Biochemist: The target is 4-hydroxyphenylacetate 3-monooxygenase from Hyphomicrobiales.

Target sequence: MARFAGHVHLITSDGAAGRRGTTVIAACSVSDDPPMVLVCLNRHNPNNQTIFDNGVFALNTLAAPHQALSQAFAGLGRMDQDERFALGEWTTLSTGSPVLKGAMAVFDCVVEDARDFATHRVLFGKVTGLATGDSLDPLIYFNRSYRS

Starting binder: GIRVESAEDAEAEQDGYRVVLYAFLFSWRDEDGERRTALVIMEVDADSGLTREEVEAQARRILEIYLS

Co-folded model of the target and the binder:
């Protein structure tokens, strides 16, 4: 088991169904071609319907200055999505999904396939855009060839 | 076989809906010996009663089905 925790990530989406973001905690590998992201979301959580309907998302690897942003998108406090997005600065890459300026890395994905398992829906994300930023605190993975 | 390289979780409340988010980084070698990875993110109801090990097993099975 890896002993070094990765950074917090933010999944963001925008499209015909609107704009939504939600916080996850993850460690990422960049050694695949193309990189793949599988997101298994609770399809009974109505807040996720926006992501399902848009069919695109970005995975934004957060840095230390993004702590308040990550807490807001994790659902702490009484904020709506517009208020949460106002805490950051955003651009786009290829999908139209919000890309966080200053994120350590961004994987911009098109949903290639989606499959339901009981109360969950698995999104199979093909990475179509990649961005890196100026990281204040790089991630270091034990016992692997990774460096971030 | 598929190995887990890292596993993390966090509780969240998403506009009144309580979940636990799990992130599993899996790795394996394909038929050509190339190292492959996948990040699997599982959002599970906070009151599901599932352990991390049970969620990891579900994530692994989902990945295995995708790869088959």
């Amino acid at each position: 088991m890896a002993r070094f925790a990765g950074h917090v990530h933010l999944i963001t989406s925008d499209g015909a169904a609107g704009r939504r973001g939600t916080t996850v905690i993850a460690a990422c590998s960049v050694s695949d071609d193309p990189p793949m992201v599988l997101v298994c979301l609770n399809r009974h959580n109505p807040n996720n319907q926006t992501i399902f309907d848009n069919g695109v998302f970005a995975l934004n690897t957060l840095a230390a200055p993004h702590q308040a942003l990550s807490q807001a998108f994790a659902g702490l406090g009484r904020m709506d999505q517009d208020e949460r997005f106002a805490l950051g600065e955003w651009t786009t890459l290829s999908t139209g999904s919000p890309v966080l300026k200053g994120a350590m890395a961004v994987f911009d994905c098109v949903v290639e396939d989606a499959r339901d398992f009981a109360t969950h829906r698995v999104l199979f994300g093909k990475v179509t855009g990649l961005a890196t930023g100026d990281s204040l605190d790089p991630l270091i993975y034990f016992n692997r060839s990774y460096r971030s | 076989g598929i190995r887990v390289e890292s596993a993390e979780d966090a509780e969240a409340e998403q506009d009144g809906y309580r979940v636990v988010l799990y992130a599993f980084l899996f790795s394996w070698r394909d038929e050509d010996g190339e190292r492959r990875t996948a990040l699997v993110i599982m959002e599970v109801d906070a009151d599901s009663g599932l352990t991390r090990e049970e969620v990891e097993a579900q994530a692994r099975r989902i990945l295995e089905i995708y790869l088959s």

Structural biologist: Every structure and binding outcome here comes from computation, not experiment.

Biochemist: What does Y17R do to the starting binder?

Structural biologist: The modelled interface deteriorates. This swap trades an aromatic ring on the second strand for a positive charge, but neither version docks convincingly, so no contact explains the drop.

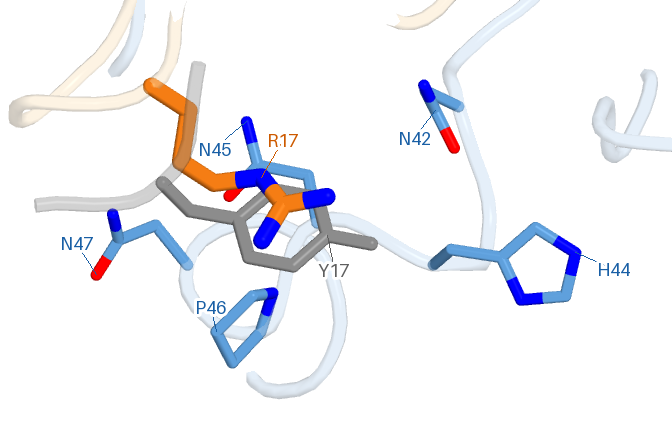
Y17R near target N45 and P46, with the old side chain gray, the new one orange and target residues blue. The close-ups each come from a single predicted structure, whose polar contacts are dashed; the text goes by what most predictions agree on, which may be fewer bonds.

Biochemist: And S6P + L39N + V40A?

Structural biologist: The modelled interface is essentially unchanged. On the third strand, N39 hydrogen-bonds to the backbone of target G6 and A40 grazes target I25, while first-strand P6 finds no lasting partner. The start remains the reference.

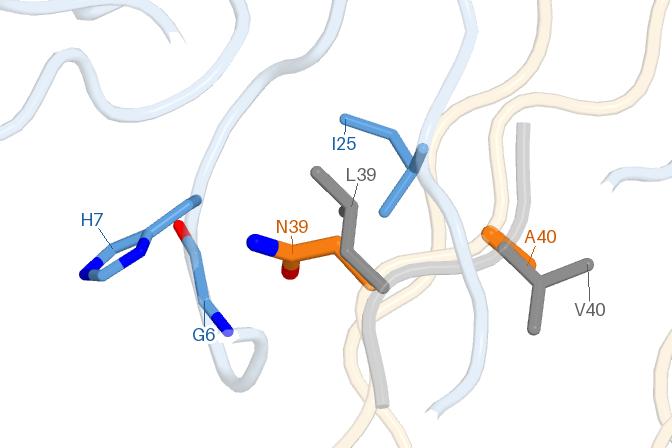
L39N and V40A with target G6, H7 and I25.

Biochemist: How about Q14E + L39E + D45P?

Structural biologist: The modelled interface deteriorates. These swaps put acids on the first and third strands and a proline on the third, but without a reliable pose I cannot separate their effects.

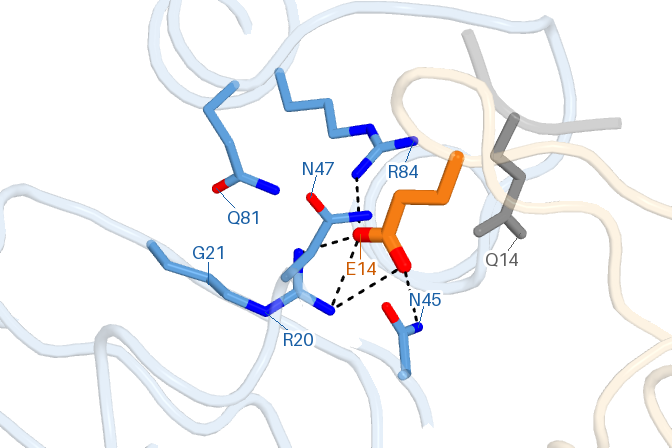
Q14E with target R20, N45, N47 and R84.

Biochemist: What about Q14E + E43Y + Y66R?

Structural biologist: Again the modelled interface deteriorates. The third strand gains a ring and the helix loses one, but the placement stays too uncertain to say why.

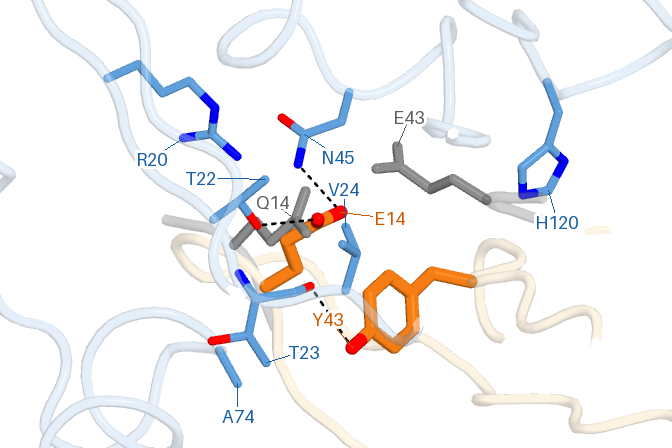
E43Y and Q14E with target R20, V24, N45 and H120.

Biochemist: And A12S + Q14R + A23I?

Structural biologist: With these larger side chains on the first two strands, the modelled interface deteriorates. There is still no dependable pose to interpret.

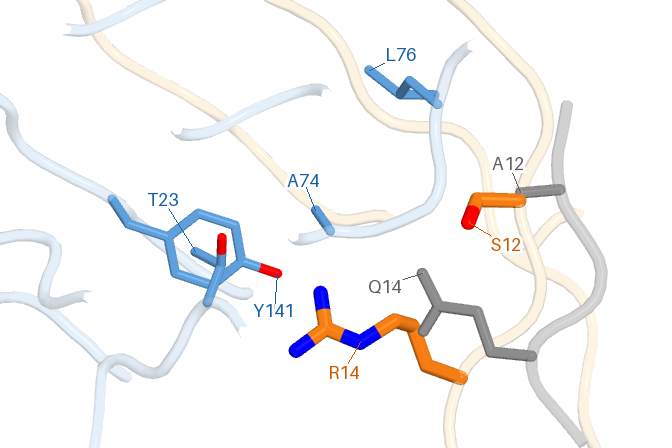
Q14R and A12S with target T23, A74, L76 and Y141.

Biochemist: What happens with R61E, in the helix?

Structural biologist: The modelled interface improves greatly. The binder now settles into a defined pose, with E61 against target F117. Target R115 lies on the same strand as F117, so replacing a positive charge with a negative one may suit this patch, though no salt bridge from E61 appears. This variant becomes the reference.

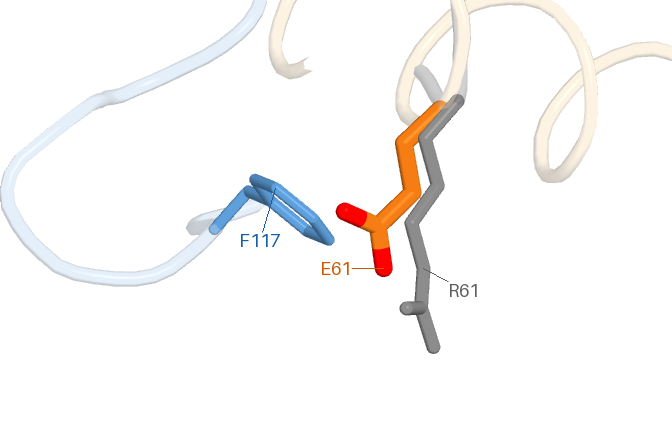
R61E with target F117.

Biochemist: On that background, what does Q14R + D15H + Y17E do?

Structural biologist: The modelled interface deteriorates sharply, and the pose becomes uncertain. In the reference, Q14 hydrogen-bonds to target N45 and N47, loop residue D15 forms a salt bridge with target R20, and Y17 rests against target N45 and P46. Losing the acid and the ring while bringing an arginine near R20 could all hurt, but none is tested alone.

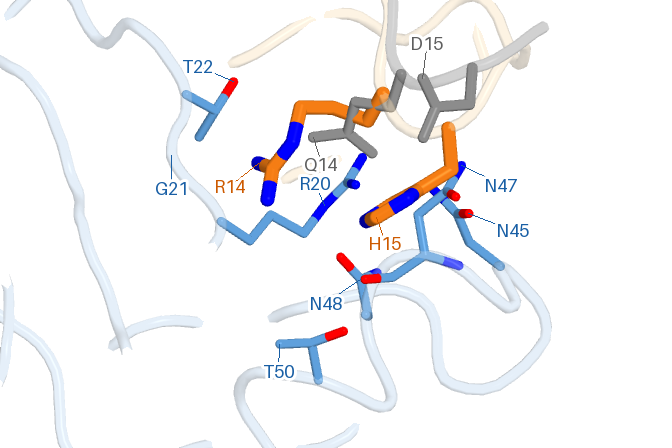
Q14R and D15H with target R20, N45 and N47.

Biochemist: And Q58R?

Structural biologist: The modelled interface deteriorates badly, leaving no reliable pose. Q58 has no persistent target contact, so contacts don't explain it. Perhaps positive charge is unwelcome on this stretch of helix, as at position 61.

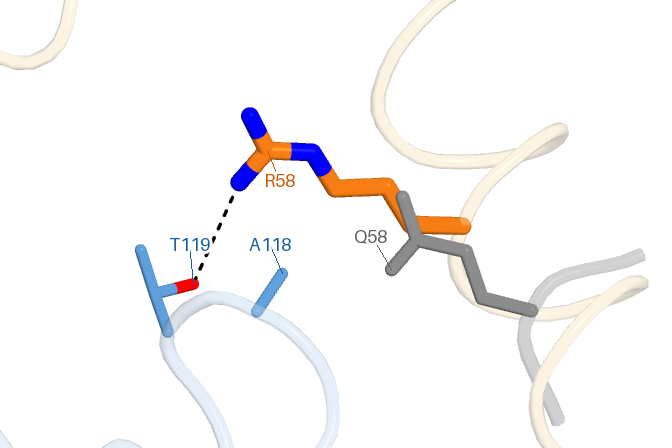
Q58R with target A118 and T119.

Biochemist: What about D32E, in a loop?

Structural biologist: There is a large deterioration in the modelled interface. Neither acid steadily touches the target, yet the binder shifts. Its E8 leaves target G6 and I25, and its E13 loses a backbone hydrogen bond to target A74. New bonds, including binder Q14 to target R20 and binder D15 to target R84, apparently don't compensate.

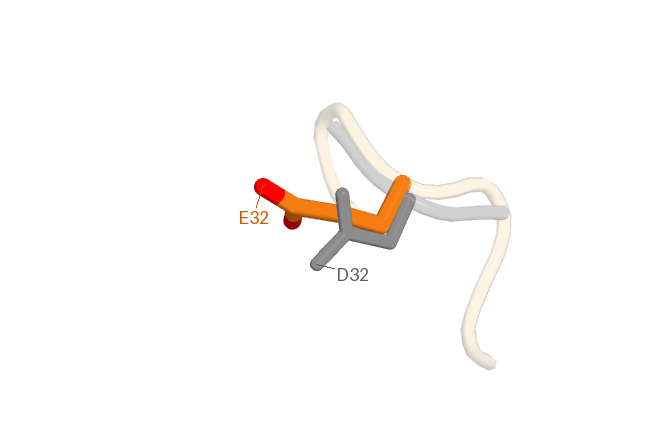
D32E, with no target residue close enough to draw.

Biochemist: How does A12K + E13K + E43M fare?

Structural biologist: The modelled interface deteriorates severely, with no trustworthy docking. In the reference, A12 nestles against target A74, and E13 forms a salt bridge with target R78, which lysine would probably repel. E43 pairs with the backbone of target C40 and hydrogen-bonds to target N42 and N48. Methionine can keep backbone pairing but is a poor substitute for a carboxylate. Any of these swaps could be responsible.

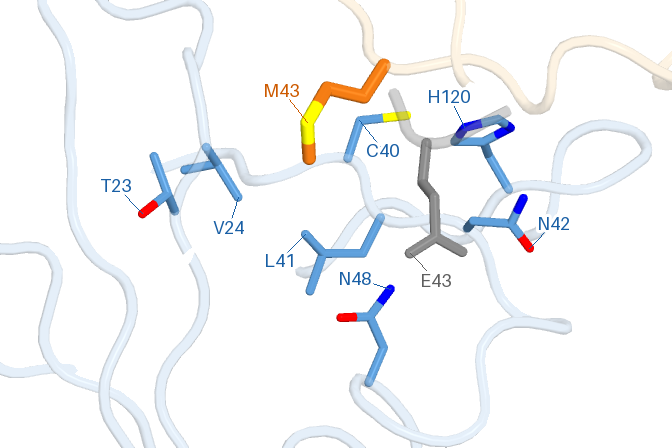
E43M with target C40, N42, N48 and H120.

Biochemist: And W28Y + D32E + I65M?

Structural biologist: The modelled interface deteriorates markedly. On the second strand, Y28 loses tryptophan's contact with target M36. In the helix, M65 keeps isoleucine's contact with target F117 and adds V122, while E32 stays unengaged. The binder shifts and loses the same E8 and E13 contacts as with D32E alone, suggesting that swap contributes.

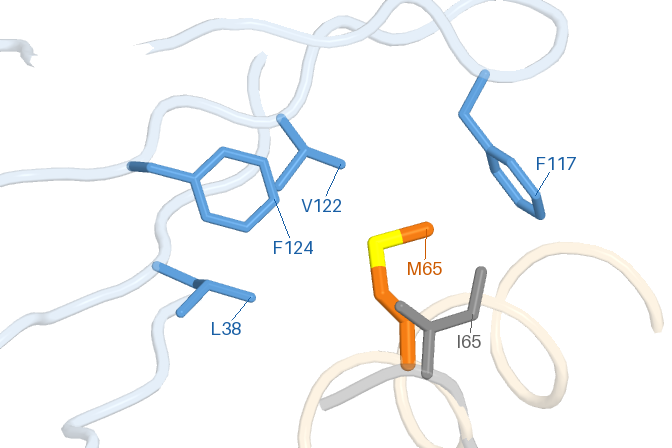
I65M with target L38, F117, V122 and F124.

Biochemist: What does W28Y do by itself?

Structural biologist: The modelled interface deteriorates steeply, and the pose is no longer dependable. W28 lies against target M36, and the smaller, more polar tyrosine may cover that hydrophobic side chain less well in this background.

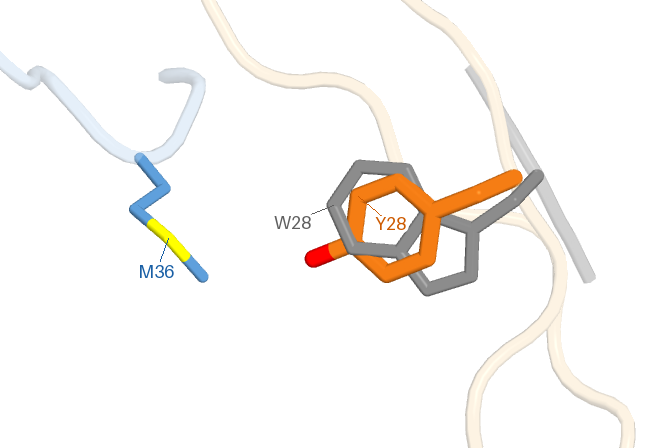
W28Y with target M36.

Biochemist: And E54D, in the helix?

Structural biologist: Here the modelled interface deteriorates greatly, with no clear pose. E54 has no stable target partner, so contacts offer no explanation. Aspartate is generally less favorable in helices, which might matter.

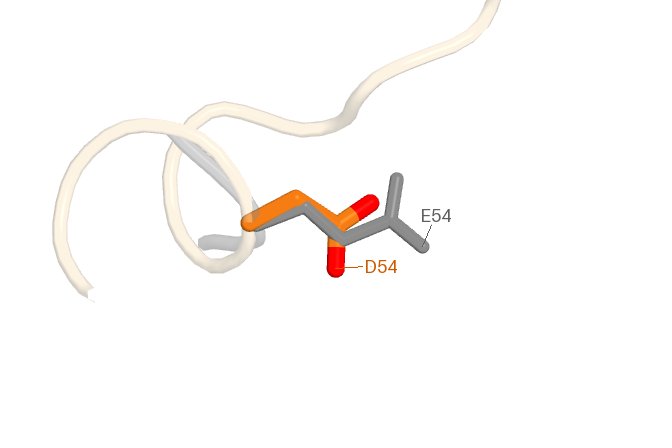
E54D, with no target residue near enough to show.

Biochemist: What about E11P + W28Y + I65M?

Structural biologist: The modelled interface improves. On the first strand, P11 brushes target Y141, whereas E11 grazed target A74. Y28 retains the contact with target M36, and the flexible M65 lies against target R115 instead of F117. Since W28Y hurts alone, its effect seems to depend on context, and no single swap can take the credit. All three join R61E in the new reference.

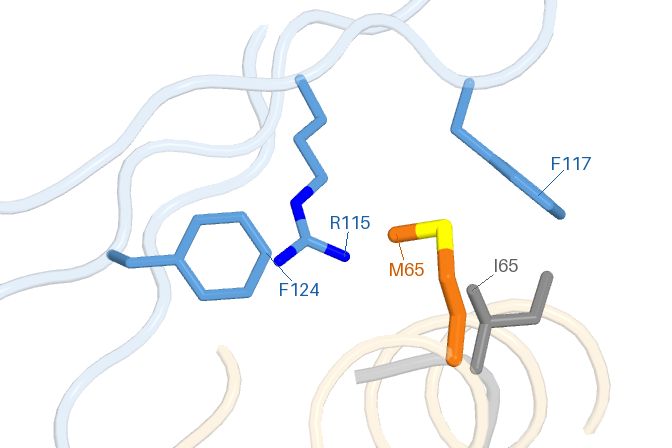
I65M with target R115, F117 and F124.

Biochemist: From there, how does P11Q + Q14N + M42L do?

Structural biologist: The modelled interface deteriorates substantially. Q11 loses proline's light touch on target Y141. The shorter N14 keeps the backbone hydrogen bond to target N47 but trades N45 for T22 and R84. Third-strand L42 meets target C40 and H120 just as methionine does. The contacts point toward the first strand, without isolating a cause.

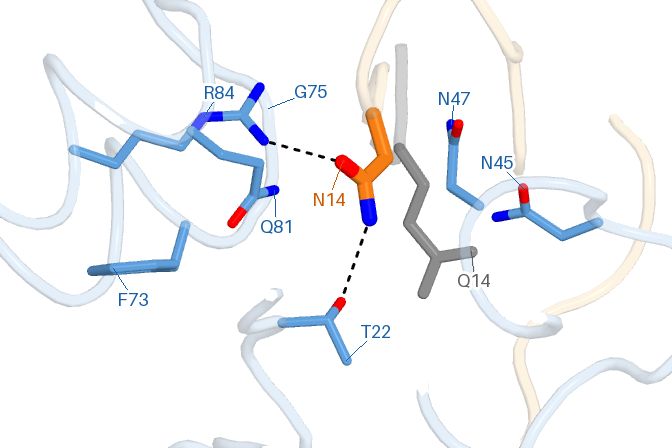
Q14N with target T22, N45, N47 and R84.

Biochemist: And E61Y?

Structural biologist: The modelled interface deteriorates sharply. Tyrosine still touches target F117, but the binder moves. Its E8 leaves target I25 and A26 for R144, and its E13 loses the backbone bond to target A74, although its Q14 picks up a bond there. With both arginine and tyrosine faring poorly, I infer that position 61 benefits from glutamate's charge or smaller size.

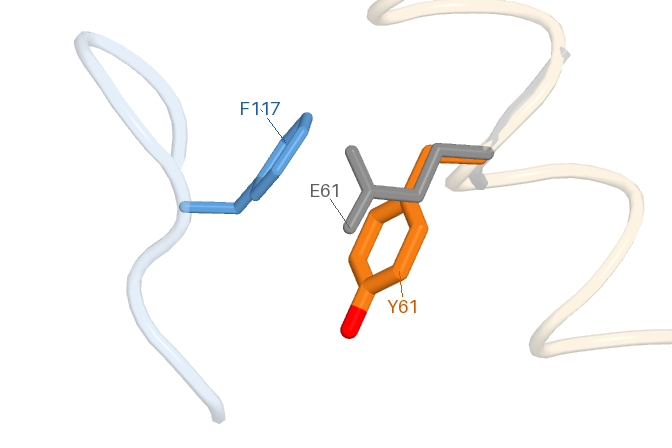
E61Y with target F117.

Biochemist: What does V19T do?

Structural biologist: The modelled interface holds about level. Valine and the similarly shaped threonine both just skim target N45 from the second strand. Elsewhere, binder D9 gains a salt bridge with target R144 and binder Q14 touches target R84, without a net gain. The reference stays.

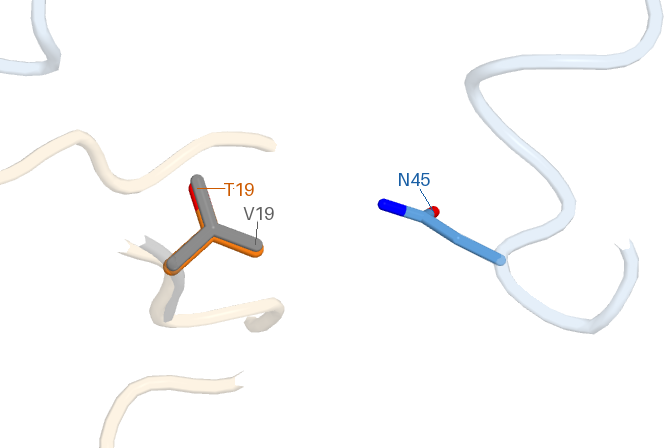
V19T with target N45.

Biochemist: Which design is best overall?

Structural biologist: The one carrying E11P + W28Y + R61E + I65M. Its modelled interface is confidently placed and greatly improved over the start.

Final binder: GIRVESAEDAPAEQDGYRVVLYAFLFSYRDEDGERRTALVIMEVDADSGLTREEVEAQAREILEMYLS

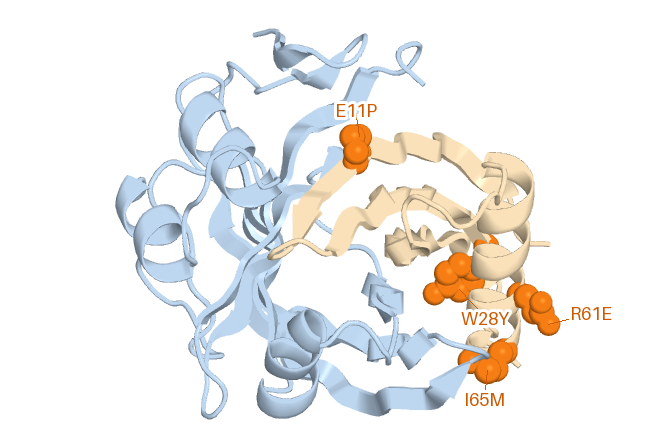
The final complex, with the target pale blue, the binder pale orange and side chains that differ from the start as orange spheres.

Biochemist: So what does this target want from a binder?

Structural biologist: The predictions favor a strand that pairs with the target's own. Binder T37, L39, I41 and E43 make backbone hydrogen bonds along target M36, L38 and C40. Hydrophobic side chains cover the surrounding surface: binder I41 meets target I11, V24 and V39, binder I62 meets target C40, F117 and V122, and binder Y28 and Y66 flank target M36.

Polar contacts complete the model. Binder Q14 and E43 hydrogen-bond to the target's asparagines between N42 and N48, binder D15 pairs with target R20, and binder R36 with target D33. These preferences come from the pose or from combined swaps. The clearest individual preference is glutamate at binder position 61, beside target F117, while P11, Y28 and M65 are favored only as a set.

The predictions argue against arginine at binder positions 58 and 61, tyrosine at 61, and W28Y alone. They also disfavor shifts that pull binder E8 from target I25 and binder E13 from target A74. Even conservative swaps away from the contacts, such as D32E and E54D, can disrupt the modelled interface.